# Edits to a minibinder against a RidA family protein

The target is a RidA family protein from Actinomycetota.

Target sequence: MTASNEVGEIQCPGDIAGQARYILQKAERTLDSVGLSMSDVVFTRDFITTTEGYGATGAVRREVFGDHLPAATGVIVAGLLRSGALIEIEVVAHRGG

Starting binder sequence: MHLFVKYRATSLEQLSTLNRIANEIRREEPSISVHMIVVIRENGGDDVDVDIRLTAHDGATAREMRELFERVARKHGANVGDFRFVLDDSPS

Predicted starting complex, target first:
Amino acid sequence: MTASNEVGEIQCPGDIAGQARYILQKAERTLDSVGLSMSDVVFTRDFITTTEGYGATGAVRREVFGDHLPAATGVIVAGLLRSGALIEIEVVAHRGG
Amino acid sequence: MHLFVKYRATSLEQLSTLNRIANEIRREEPSISVHMIVVIRENGGDDVDVDIRLTAHDGATAREMRELFERVARKHGANVGDFRFVLDDSPS
């Protein structure tokens, strides 16, 4: 998931933490539609094109996940498919029956 | 016994339909547990992969659970051809 809006335009250009916030808010709405919440997120993976400003994403994650911080990993990639994307976040959530 | 259901949702409405299907199965057959795994990633859009596992605790077979899933899915207006099923009759 990238910080793209409904017409494919990347929000918060040049601002990796702002893009991370937009992505996680989009993921929250997506999970809500299937009856899950951000507290059901168990794993995230960040794909970043730069480390510049990346450290600020930690505060964003604490805002979004609160006390339920999922396992996280990140990798630096040569580029992302969507123009202007600095970060892509893969989100894995589950709730057992 | 387990039934695995794989689905790619292309809209929030399709996700809401999945939620209604899962909740109806839980109400109708309390002895069947429904476990969801949701993977959100960039696929050239905001498509979402959903893996659903039904587990029978009362001896229902994977085939019976598929028939149940398909019936409930049709009731909620879903196209059952959009789901991929993997049947596993191993003991749970």

All structures and binding effects described here are predicted by computation, and none has been measured.

## M36I and I37S

Both edits fall in the binder's second strand. M36 lies against target V34 and shares a backbone hydrogen bond with target R95, while I37 rests on target H94.

The modelled interface improves, and this variant becomes the current lead. I36 keeps the methionine's contacts, and S37 forms a hydrogen bond to target H94. A hydroxyl may suit that polar ring, and β-branched isoleucine generally favors strands, but the two contributions cannot be separated.

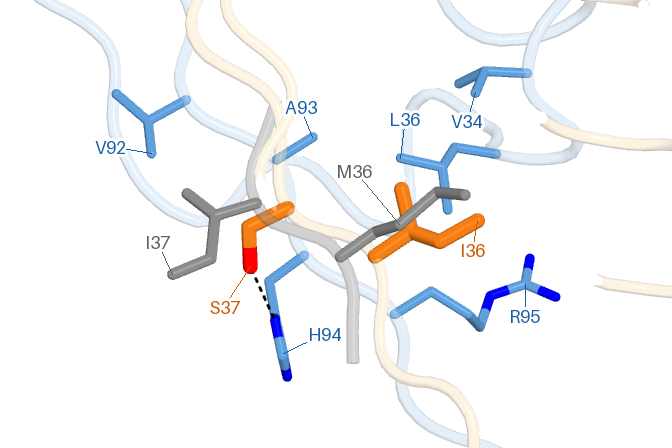
M36I and I37S beside target V34, L36 and V92 to R95, with old side chains in gray, new ones in orange and target residues in blue. Throughout, dashed lines are the polar contacts of just the one model drawn; the text goes by what most predictions agree on, which may be fewer bonds.

## I40R

Farther along the strand, binder I40 sits among target M1, T30, L31 and V91, pairing its backbone with that of V91.

Arginine here is computed to be strongly unfavorable, and the binder can no longer be placed reliably. The likely cause is the cost of burying a long, charged side chain in a largely nonpolar pocket.

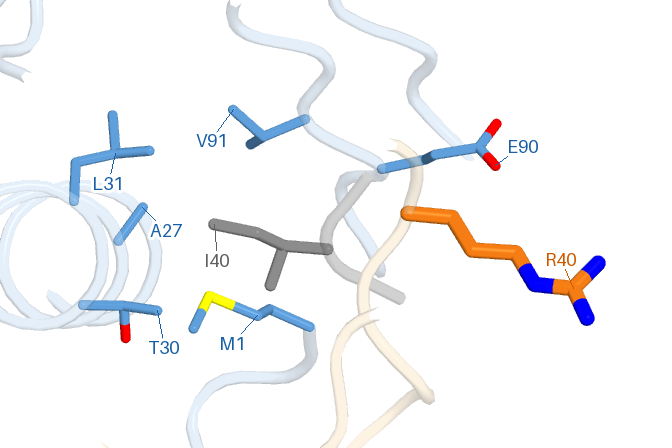
I40R overlaid on the current lead's pose, among target M1, A27, T30, L31 and V91.

## S16R

In the binder's first helix, S16 makes a backbone hydrogen bond with target S33.

The prediction is essentially unchanged with arginine, and the edit is not carried forward. R16 preserves the bond and also leans against target S33. A bond between backbones needs no particular side chain, which may explain the tolerance.

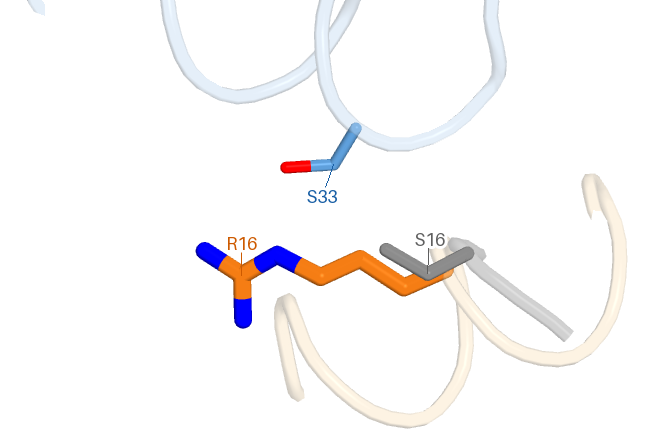
S16R next to target S33.

## L15F and I40A

This variant enlarges binder L15, a first-helix residue touching target T30, S33 and V34. It also shortens binder I40 in the pocket around target L31 and V91.

The pair comes out far behind in the prediction, with no dependable binding geometry. Alanine probably leaves the pocket underfilled, and phenylalanine may crowd the target helix. Either could account for the loss.

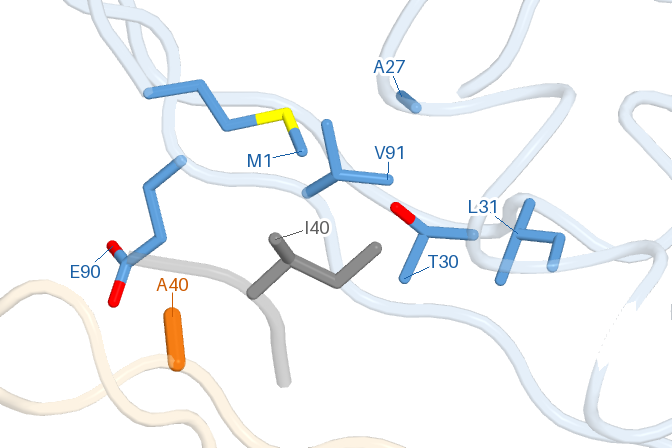
I40A superimposed on the current lead's pose, with target M1, A27, T30, L31 and V91.

## V38Y and I40Y

Tyrosine replaces two residues on the same face of the binder's second strand. V38 contacts target L36 and A93, and I40 contacts target M1, T30, L31 and V91. Both also form backbone hydrogen bonds to the target strand.

The modelled interface deteriorates sharply, leaving the binder's position uncertain. Bulky rings with polar tips plausibly cannot fit here while the strands stay close enough to pair.

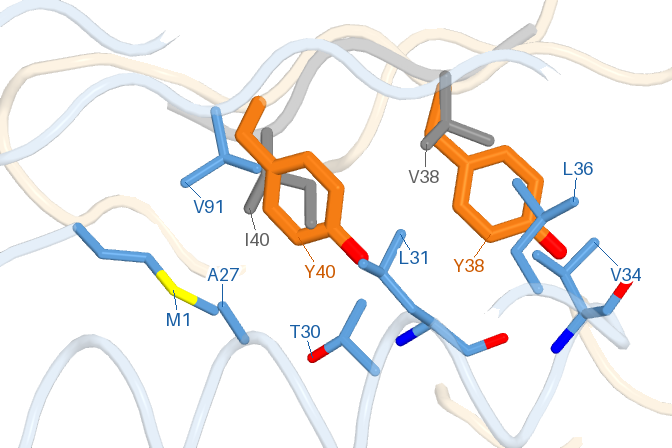
V38Y and I40Y laid over the current lead's pose, near target T30, L31, V34, L36 and V91.

## L12T and L15V

These two leucines of the binder's first helix both touch target T30 and S33, and L15 also reaches target V34.

Shortening them is computed to be highly unfavorable, and no trustworthy arrangement of the complex emerges. Threonine and valine may fail to span the gap between the helices, and their β-branching is also less suited to a helix than leucine's shape.

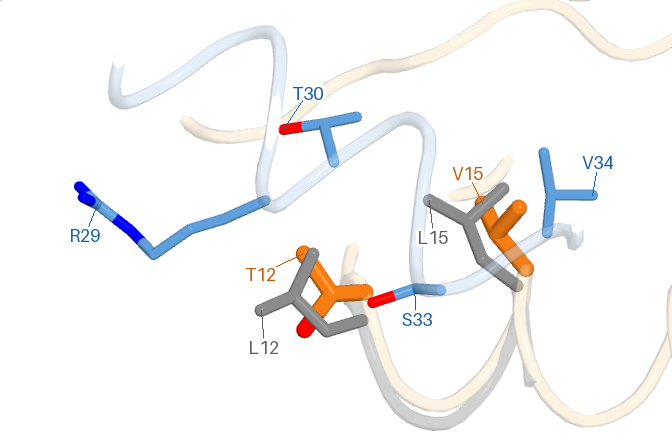
L12T and L15V mapped onto the current lead's pose, opposite target R29, T30, S33 and V34.

## H35S

Binder H35, early in the second strand, lies against target H94 and G96.

Serine comes out ahead in the prediction and joins the current lead. It stays in contact with target G96 and adds a hydrogen bond to the backbone of target G97, while binder I36 takes over from V38 in touching target L36. A small polar side chain may let the target's glycine tail settle more comfortably against the strand.

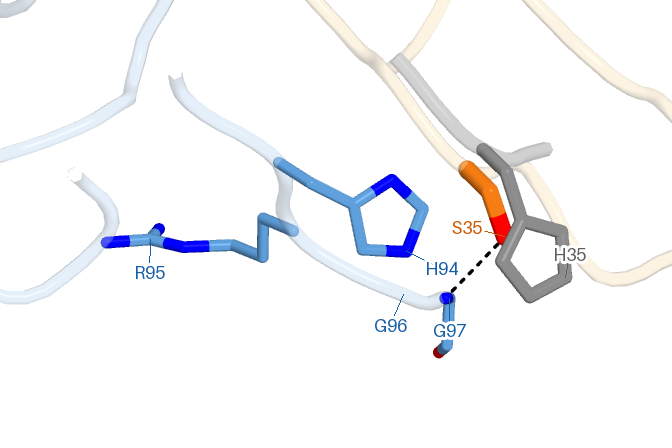
H35S alongside target H94, R95, G96 and G97.

## N19R

N19, in the binder's first helix, touches target V34.

With arginine the variant finishes about level in the prediction, so the current lead keeps asparagine. R19 extends over target S33, V34 and G35 and donates a hydrogen bond to the backbone of target D32. The cost of ordering such a flexible side chain may cancel the added contact.

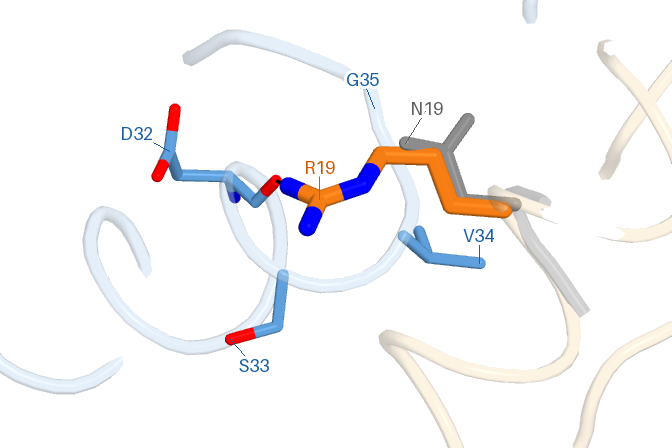
N19R with target D32, S33, V34 and G35.

## N19F and E42K

Binder N19, next to target V34, becomes aromatic, and binder E42 reverses its charge. That glutamate, late in the second strand, forms a salt bridge with target R82, hydrogen-bonds to the backbone of target T2 and touches target E88.

Together the edits fall far behind in the prediction. F19 meets target V34 and L36, but K42 only grazes target M1, and binder L15 and S16 lose their hold on target S33. Lysine may be repelled by target R82, or the new ring may displace the binder helix.

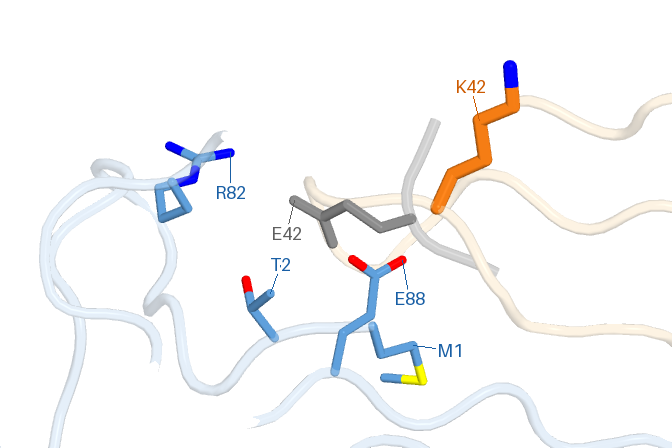
E42K near target M1, T2, R82 and E88.

## S35N

Binder S35, which contacts target G96 and bonds to the backbone of target G97, is exchanged for a somewhat larger polar residue.

The edit is computed to be unfavorable. Asparagine retains both interactions, so its own contacts do not explain the result. Binder I36 cedes target L36 to binder V38 again, which suggests that extra bulk may shift the strand.

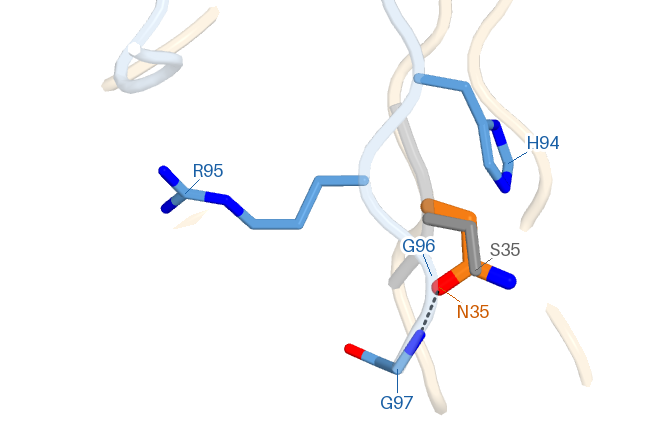
S35N beside the target segment from H94 to G97.

## L12V and S35E

Binder L12 rests on target T30 and S33, while binder S35 engages target G96 and G97. This variant shortens the first and gives the second a longer, charged side chain.

The modelled interface deteriorates. V12 only brushes target S33, and E35 lies against target H94 and G96 without the bond to G97. Lost helix packing and a poorer fit at the target's tail could both contribute.

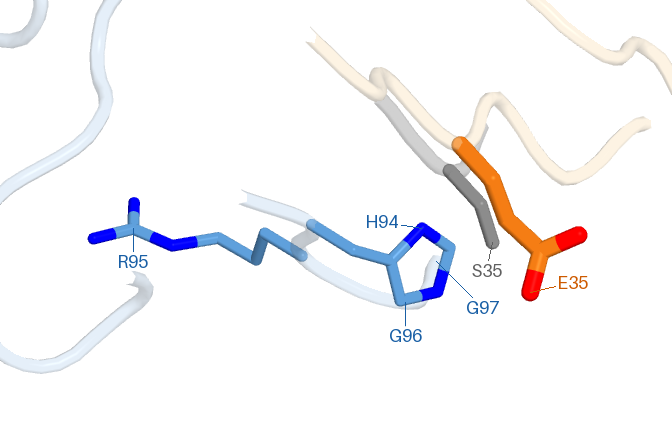
S35E with target H94, R95, G96 and G97.

## V34L and E42N

These edits sit toward opposite ends of the binder's second strand. Binder V34 has a backbone hydrogen bond with target G97, and binder E42 engages target T2, R82 and E88.

The computed effect is roughly neutral, and neither edit is kept. L34 makes only glancing contact with target G96 and G97, while N42 trades the glutamate's interactions for a backbone hydrogen bond to target E88. The salt bridge to target R82 therefore appears dispensable, at least in this combination.

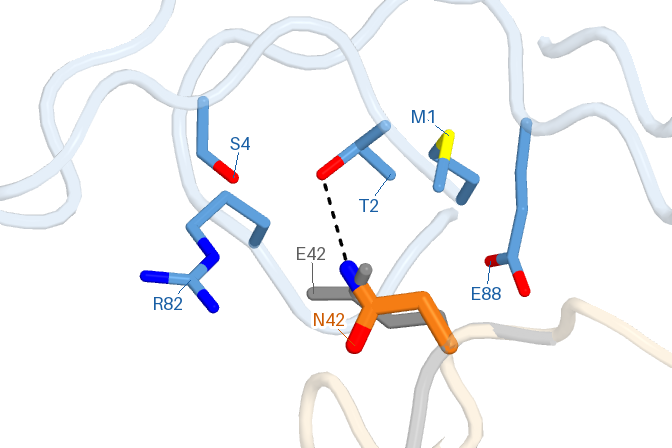
E42N among target M1, T2, S4, R82 and E88.

## A22R and D46L

A22, in the binder's first helix, has no lasting contact with the target. D46, in its third strand, touches target M1 and forms a salt bridge with target K26.

This pair is computed to be favorable, and both edits enter the current lead. R22 hydrogen-bonds to the backbone of target V34, despite lying near the positive charge of target R95. L46 settles against target T30, and binder E42 switches its salt bridge from target R82 to K26. The gain could come from the new hydrogen bond, the nonpolar packing or the rearranged charges.

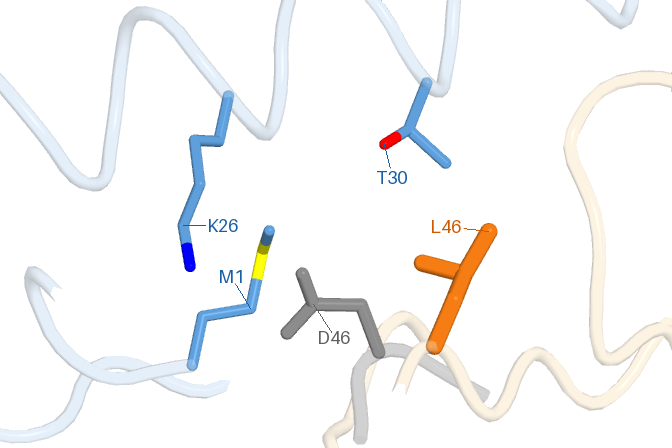
D46L beside target M1, K26 and T30.

## L15Y and S35H

In the current lead, binder L15 contacts target S33 and V34, and binder S35 touches target G96. The first becomes tyrosine, and the second returns to histidine.

The variant comes out far behind in the prediction and lacks a well-defined binding mode. Histidine has already ranked below serine, but earlier designs dock with it in place, so crowding by tyrosine between the helices probably adds to the damage.

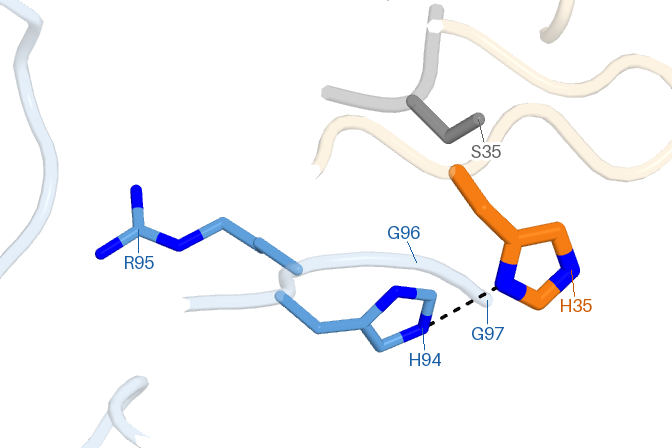
S35H overlaid on the current lead's pose, along target H94 to G97.

## L15F and E42Q

Phenylalanine replaces binder L15 opposite target S33 and V34. Glutamine removes the charge of binder E42, which pairs with target K26, touches target M1 and bonds to the backbone of target T2.

The modelled interface deteriorates severely, and the binder's placement is too uncertain to reveal new contacts. Since a neutral amide at position 42 is tolerated in an earlier variant, suspicion falls mainly on the ring at 15, although losing the bridge to target K26 may also matter.

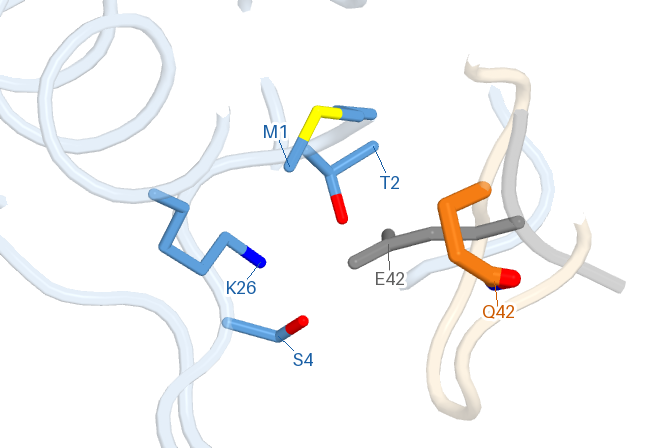
E42Q superimposed on the current lead's pose, near target M1, T2, S4 and K26.

## V34I and R84V

Binder V34 now only skims target G96 and G97, and R84, in the binder's fourth strand, makes no persistent contact with the target.

The prediction hardly moves, and the current lead stands. I34 forms a backbone hydrogen bond with target G97, binder I40 gains contact with target A27, and V84 remains unengaged. Both edited positions seem peripheral to recognition.

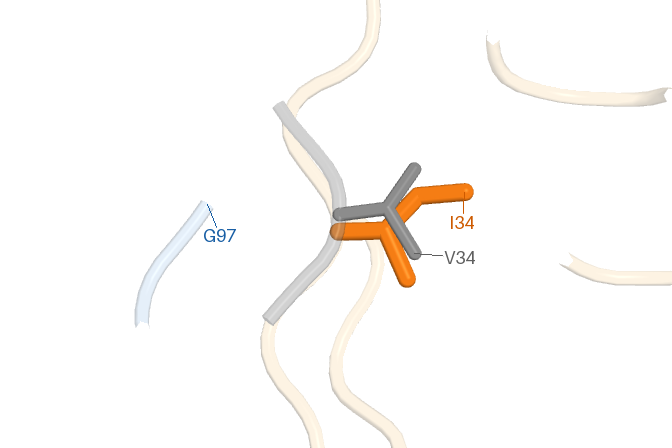
V34I next to target G97.

## The design with A22R, H35S, M36I, I37S and D46L

The best design overall carries these five edits. It comes out far ahead of the starting binder in the prediction, and its interface is modelled with confidence.

Final binder sequence: MHLFVKYRATSLEQLSTLNRIRNEIRREEPSISVSISVVIRENGGLDVDVDIRLTAHDGATAREMRELFERVARKHGANVGDFRFVLDDSPS

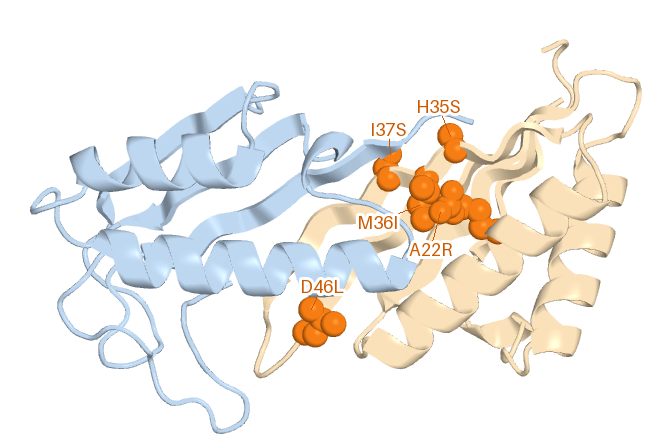
The whole final complex, with the target in pale blue, the binder in pale orange and side chains that differ from the start as orange spheres.

## What this target wants from a binder

The predictions favor a binder strand whose positions 36, 38 and 40 pair through the backbone with target R95, A93 and V91. Their side chains are best kept aliphatic and branched, as in I36, V38 and I40. Position 40 appears especially demanding: arginine alone is strongly unfavorable, as are paired edits that include alanine or tyrosine there.

On the strand's other face, the predictions favor small polar residues near the target's tail. Serine at 35 outranks both histidine and asparagine, and serine at 37, introduced only together with I36, bonds to target H94. Binder V39 and R41 meet target V92 and E90, respectively, but are never varied.

Against target T30, S33 and V34, the preferred binder helix presents leucines at 12 and 15. Every variant that shortens either or puts a ring at 15 falls behind, though each carries two edits. At the rim, binder R22 and L46 are favored as a pair, positions 16 and 19 accept arginine, and position 34 accepts other aliphatic residues. Lysine at 42 combined with phenylalanine at 19 is best avoided, as are buried charge and large changes of size in the nonpolar center of the modelled interface.